Biochemist: The site on the spore protease YyaC from Saccharibacillus mixes greasy side chains with charged residues and exposed backbone. How does a minibinder cover the former without stranding polar groups away from water?

The target is: MSISESVWARTDGGRREDRFAGIGPLFAELADRHRPEELLFLCIGTDRSSGDAFGPLVGTRLRAAGFPHVVGTLEEPCDATNLGTIAASLPPELTVVAVDACLGKPGSVGTFLALRGPLVPAASMKGSFAPVGAYSIAAVVNMNGPKPYQTLQTSSLRLVLDMADRAAAAAEAAFGLGPGDVVRRSEDVHERS

The starting binder is: SSAAYAMLTQTMYKFRPPPSKVKKMVKEFSTEDLKLAIEELKESIEELKEFLKEADEEDAEYIKFSIKFAKEYLEIVKKELEKRQ

Folding the sequences together gives this model.
Amino acid sequence: MSISESVWARTDGGRREDRFAGIGPLFAELADRHRPEELLFLCIGTDRSSGDAFGPLVGTRLRAAGFPHVVGTLEEPCDATNLGTIAASLPPELTVVAVDACLGKPGSVGTFLALRGPLVPAASMKGSFAPVGAYSIAAVVNMNGPKPYQTLQTSSLRLVLDMADRAAAAAEAAFGLGPGDVVRRSEDVHERS
Amino acid sequence: SSAAYAMLTQTMYKFRPPPSKVKKMVKEFSTEDLKLAIEELKESIEELKEFLKEADEEDAEYIKFSIKFAKEYLEIVKKELEKRQ
């Protein structure tokens, strides 16, 4: 049975592109439209909060996998203290993929939200930060509550590590990139020749 | 389906796409999905109002913005449902 594009045509197929069923379909579209050097991953967060470490954990993995434009790692985080400056300086020719943690309903904890469109950083409580990204990924790391900051801080580290691994692995698979061991081995062979 | 509803409700807190994009998103919902989205948004607004009662000043500002966007998106979903009636 051939793939049917009729559903997409009947429903103005482009509108289904504004929402994704998960990060897999989002990365499939990114890989279809872009080479890794055309993307910038903006991974927002800090390792001083278990829930907010999702972004830097993803960023660290993506940098090691060979993505050339990654902002926000464990070593050099993109958090509330520098996000405004960083966002203002992003190269306009790159397609920005924003990556952040969020809070949600209990049934959605441990799931990803993926959108063609920007996300509003947590630091934009007063609406002072513009939304960022042409694409966005948010990991739901804990439940909504009256103390969002404390709730992020007390998120399960195991869950956050698992979600970061899954997000990075999805990107690696979509672009055929992987751990730096492959790159080091290639350079070793190059030097010996 | 369930991921789409979660995305819509989380959009009001985190993503904040322009109204035109939200209007496009909801056109892909069935009439029953629109009704479910309305109930989800109403429940989220009431939950956020309860959280607001116990929030300190900085957390309250975050929650107030969440409520504002939830109400905006609720109106968009309601208008789409009304077009189908």

Structural biologist: We can compare substitutions step by step against the baseline, the best design so far. Every structure and outcome here is a computer prediction, with nothing measured in a lab.

Biochemist: What does F15R do, in the binder's long opening loop?

Structural biologist: The modelled interface deteriorates sharply. Phe15 rests against the target's Leu113, Leu115, Leu119 and Ala138, and with arginine the binder cannot be placed reliably. That hydrophobic patch probably offers nothing to offset burying a charge.

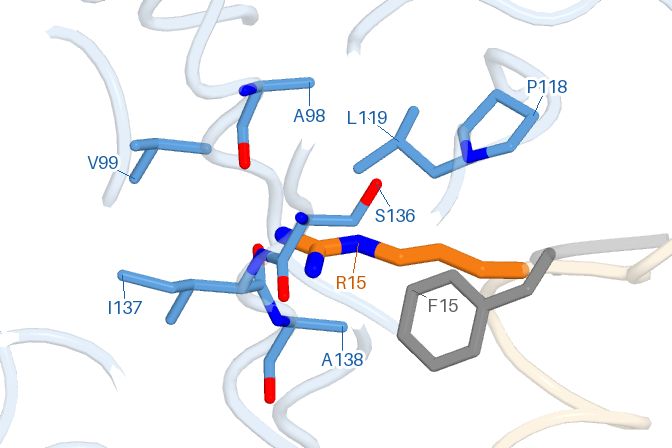
F15R laid onto the baseline pose, with the old side chain gray, the new one orange, and target residues including Leu119 and Ala138 blue. Only one of the repeated predictions is pictured each time, with dashes for its possible hydrogen bonds; the text follows the consensus of the predictions, so the two can differ.

Biochemist: And E28I/Y62R, in helices 1 and 3?

Structural biologist: Little change is predicted, so the baseline stays. Ile28 still touches target Arg16 but loses the salt bridge, while Arg62 keeps target Pro148 and loses Met125. The pose shifts, and new loop contacts may compensate.

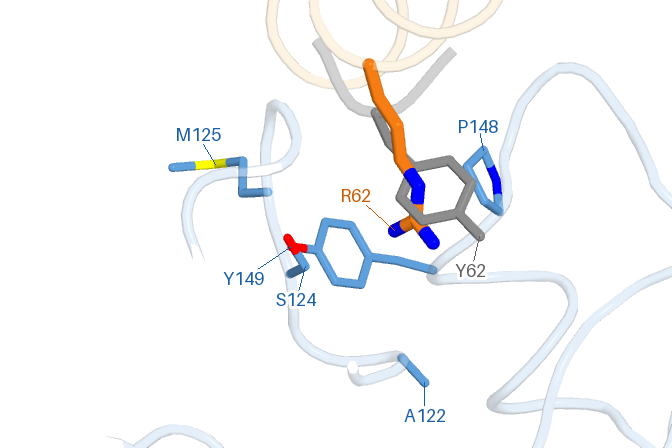
Y62R near target Met125, Pro148 and Tyr149.

Biochemist: What about M7Y/K21H, in the loop and helix 1?

Structural biologist: The modelled interface improves, and both carry forward. Tyr7 contacts target Leu113 and Leu115, where methionine meets Arg19 and Leu115. His21 settles against target Pro118, whereas lysine only grazes that region. Either ring could be supplying better packing.

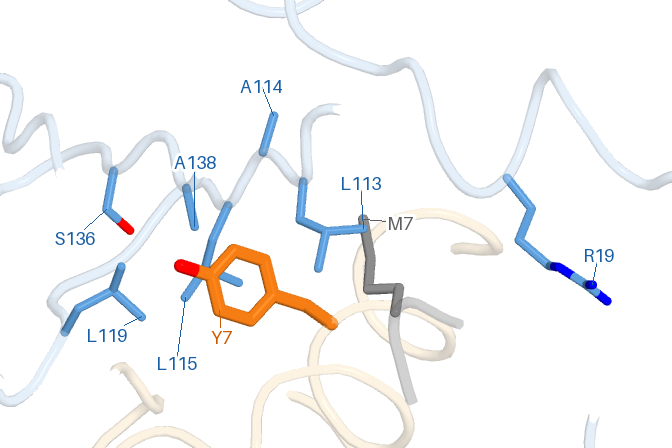
M7Y beside target Arg19, Leu113 and Leu115.

Biochemist: How does F15D fare?

Structural biologist: It is expected to hurt badly. Phenylalanine's contacts with target Leu119, Val120 and Ala138 give way to an uncertain pose. Both charges fail here, which suggests a need for nonpolar bulk.

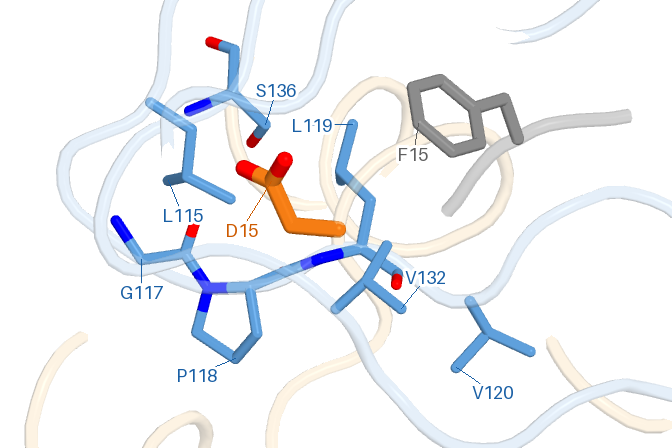
F15D laid onto the baseline pose, near target Leu115, Leu119 and Val120.

Biochemist: And P18N/F51M, in the loop and helix 2?

Structural biologist: The modelled interface deteriorates greatly, leaving no dependable pose. In the baseline, Pro18 lies against target Pro118, Val120 and Pro131, and Phe51 covers target Asn144, Gly145 and Pro146. Both rings go at once, so the blame cannot be divided.

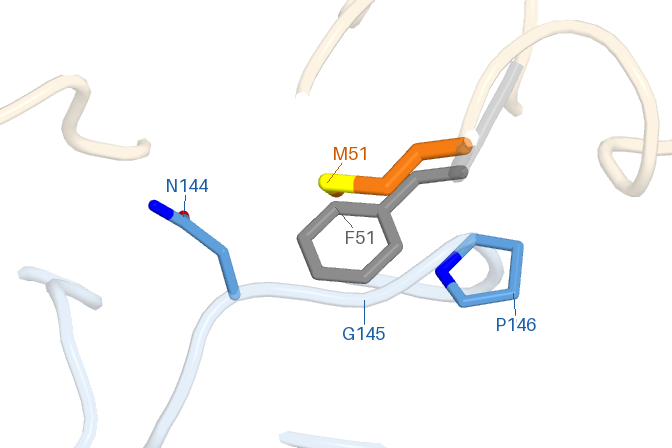
F51M beside target Asn144, Gly145 and Pro146.

Biochemist: What happens with E61M, in helix 3?

Structural biologist: The prediction is essentially unchanged. Methionine leans on target Lys126, which glutamate hardly reaches, and the shifted pose adds loop contacts. These bring no net benefit, so Glu61 stays.

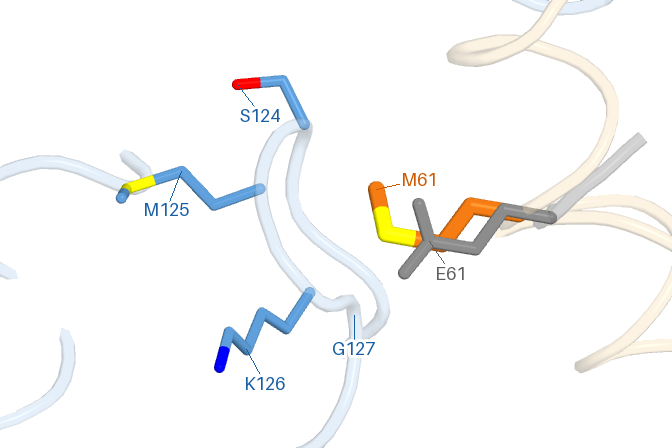
E61M near target Met125 and Lys126.

Biochemist: And F69Y, further along that helix?

Structural biologist: It is expected to be neutral and is not kept. Phenylalanine contacts target Val120 while tyrosine only brushes it, so this contact appears to matter little.

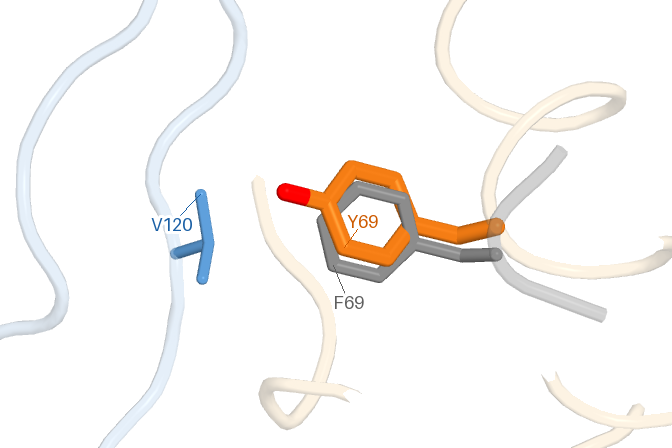
F69Y beside target Val120.

Biochemist: Back in the loop, what does T11S/K14G do?

Structural biologist: The modelled interface improves greatly, giving a new baseline. Thr11 scarcely meets the target, but Ser11 hydrogen-bonds to its Leu103 backbone. Gly14 gives up lysine's salt bridges to target Asp52 and Asp100, along with its hydrogen bonds. The pose shifts, and the backbone of binder Gln10 bonds to target Lys105 and Asn144, with binder Met12 also bonding to Asn144. Smaller residues may let the loop seat its backbone better, though neither substitution can be credited alone.

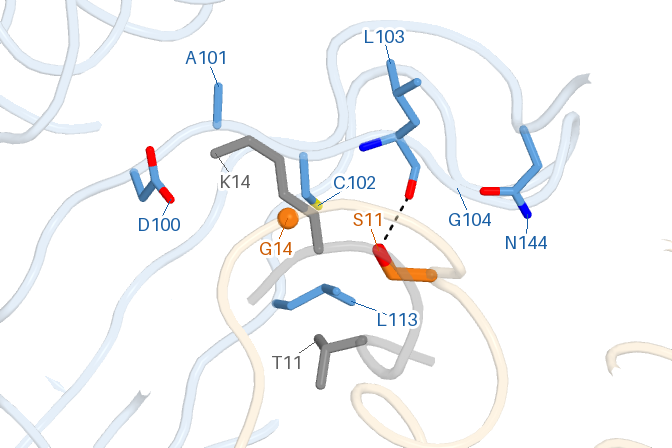
T11S/K14G near target Asp100, Leu103 and Asn144.

Biochemist: What about R16L/E61D?

Structural biologist: That pair is expected to hurt. In the loop, Leu16 keeps arginine's backbone hydrogen bond to target Val120. The shorter Asp61 loses a faint contact with target Lys126, and binder Glu58 leaves target Tyr149. These small changes do not clearly explain the result.

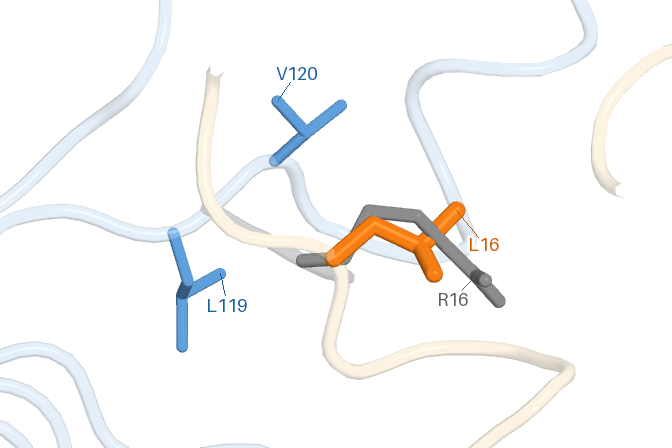
R16L beside target Leu119 and Val120.

Biochemist: And F51L by itself?

Structural biologist: The modelled interface deteriorates severely. Leucine still touches target Gly145 and Pro146, but the pose moves and binder Gln10 loses its backbone bonds to target Lys105 and Asn144. The flat phenyl ring may hold the binder at the angle its loop needs.

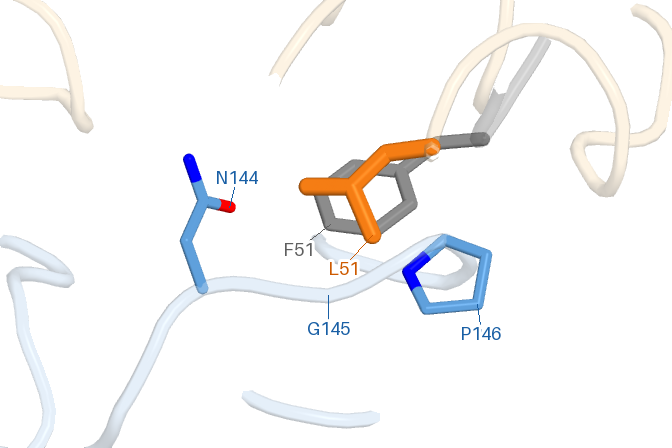
F51L against target Gly145 and Pro146.

Biochemist: How does the loop take S11I/Y13G?

Structural biologist: This step is expected to hurt. Ile11 trades serine's hydrogen bond for contact with target Leu113. Gly13 keeps the backbone bond to target Leu103 but loses tyrosine's packing against Leu103, Asn144 and Pro148, and its bond to Gly145. New contacts from binder Met12 apparently cannot cover the combined loss.

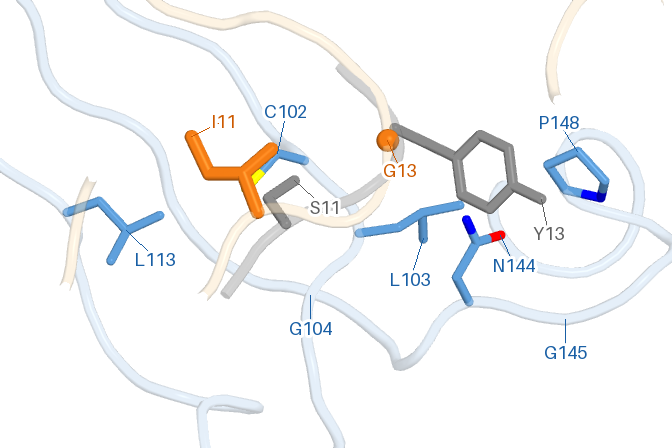
S11I/Y13G near target Leu103, Leu113, Asn144 and Pro148.

Biochemist: What about F51W/F65L, in helices 2 and 3?

Structural biologist: A large deterioration is predicted. Trp51 still covers target Gly145 and Pro146 and adds Asn144, while Leu65 loses phenylalanine's hold on target Met125. The indole may be too bulky for this spot, but this step does not isolate it.

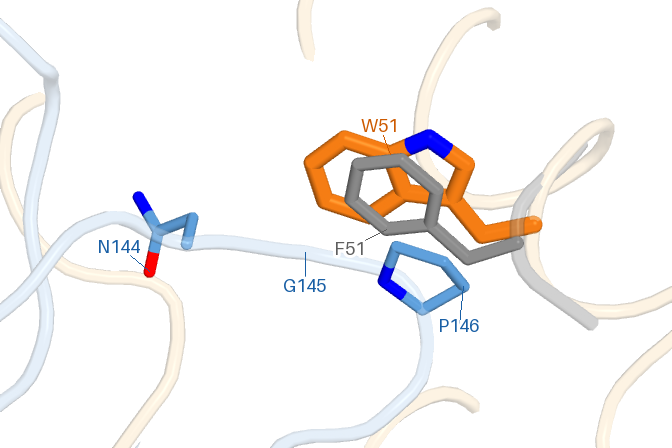
F51W against target Asn144, Gly145 and Pro146.

Biochemist: And T9E/P17I, both in the loop?

Structural biologist: The modelled interface deteriorates. Glu9 gains a salt bridge to target Lys105, which threonine only skims, and Ile17 keeps target Leu115 but loses Leu119. The pose shifts, breaking hydrogen bonds from binder Gln10 and Ser11. Either the new charge pair or the loss of proline's rigidity could pull the loop out of register.

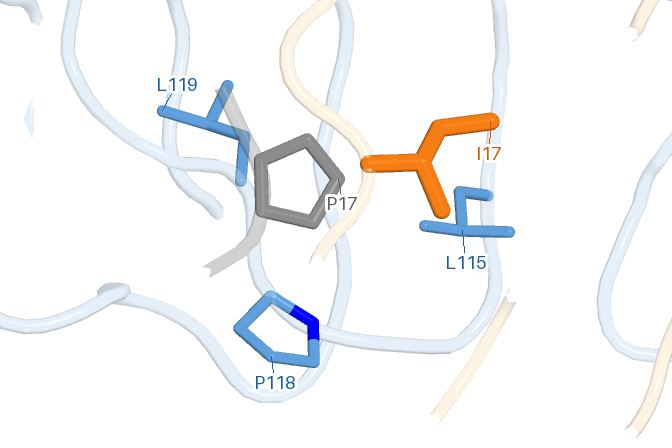
P17I near target Leu115, Pro118 and Leu119.

Biochemist: What does T9S/F65L do?

Structural biologist: The modelled interface holds level, and the baseline stands. Ser9 stays as marginal as threonine, and this time Leu65 retains target Met125. Since leucine is tolerated here, Trp51 becomes the likelier cause of the F51W/F65L result.

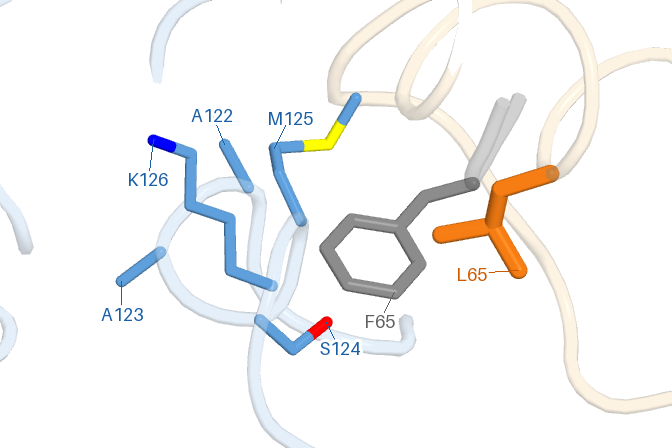
F65L beside target Ser124 and Met125.

Biochemist: How about Y7P, in the loop?

Structural biologist: It is expected to help, and it is kept. Tyrosine touches target Leu113, Ala114, Leu115 and Leu119, and proline just Arg19 and Leu115. However, the backbones of binder Ser2 and Ala3 now hydrogen-bond to target Arg19, and binder Gln10 reaches target Leu113. Proline's restricted backbone may steer the chain into these contacts.

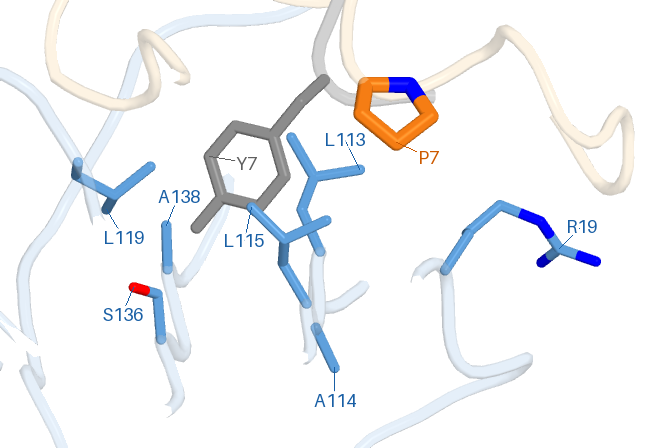
Y7P near target Arg19, Leu113 and Leu115.

Biochemist: And Y62I/F65Y, in helix 3?

Structural biologist: No real difference is predicted, so neither is adopted. Ile62 adds target Lys126 and Pro148 to tyrosine's Met125 and Tyr149. Tyr65 moves from target Ser124 and Met125 to Lys126 and bonds to the Gly127 backbone. This face seems to accept several packing arrangements.

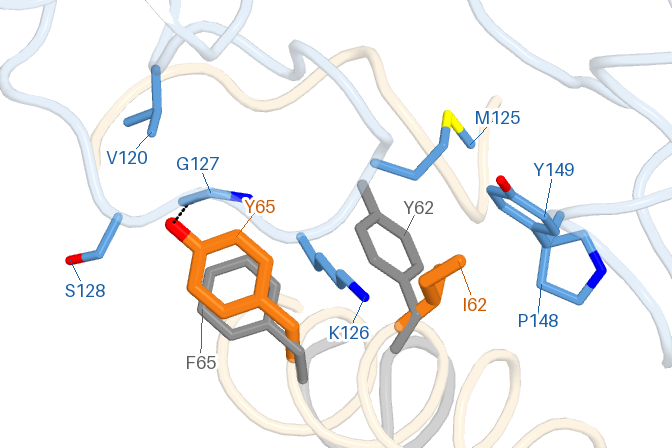
Y62I/F65Y near target Met125, Lys126, Gly127 and Tyr149.

Biochemist: Which design comes out best overall?

Structural biologist: The one carrying M7P/T11S/K14G/K21H relative to the start. Its modelled interface is greatly improved and confidently predicted.

Its sequence is: SSAAYAPLTQSMYGFRPPPSHVKKMVKEFSTEDLKLAIEELKESIEELKEFLKEADEEDAEYIKFSIKFAKEYLEIVKKELEKRQ

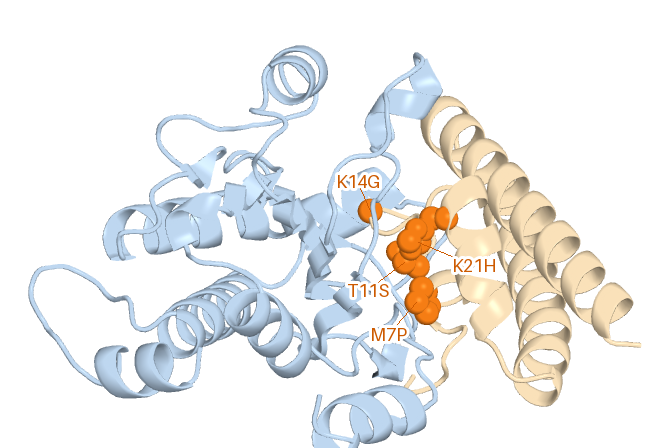
The final complex, with the target pale blue, the binder pale orange, and side chains that differ from the start as orange spheres.

Biochemist: So what does this target want from a binder?

Structural biologist: The predictions favor an extended loop whose backbone hydrogen-bonds to target Leu103, Lys105, Val120 and Asn144. Within that binder loop, they favor proline at 7, the small Ser11 and Gly14 together, and Phe15 on the target's leucine patch. Binder Tyr13, Pro17, Pro18 and His21 add ring packing, though the evidence for each comes from paired substitutions. In helix 2, position 51 does best with phenylalanine over target Gly145 and Pro146, while helix 3 is more forgiving at 62, 65 and 69.

The predictions argue against a charge at 15, against aliphatic and probably larger side chains at 51, and against gaining a salt bridge at the expense of the loop's backbone hydrogen bonds.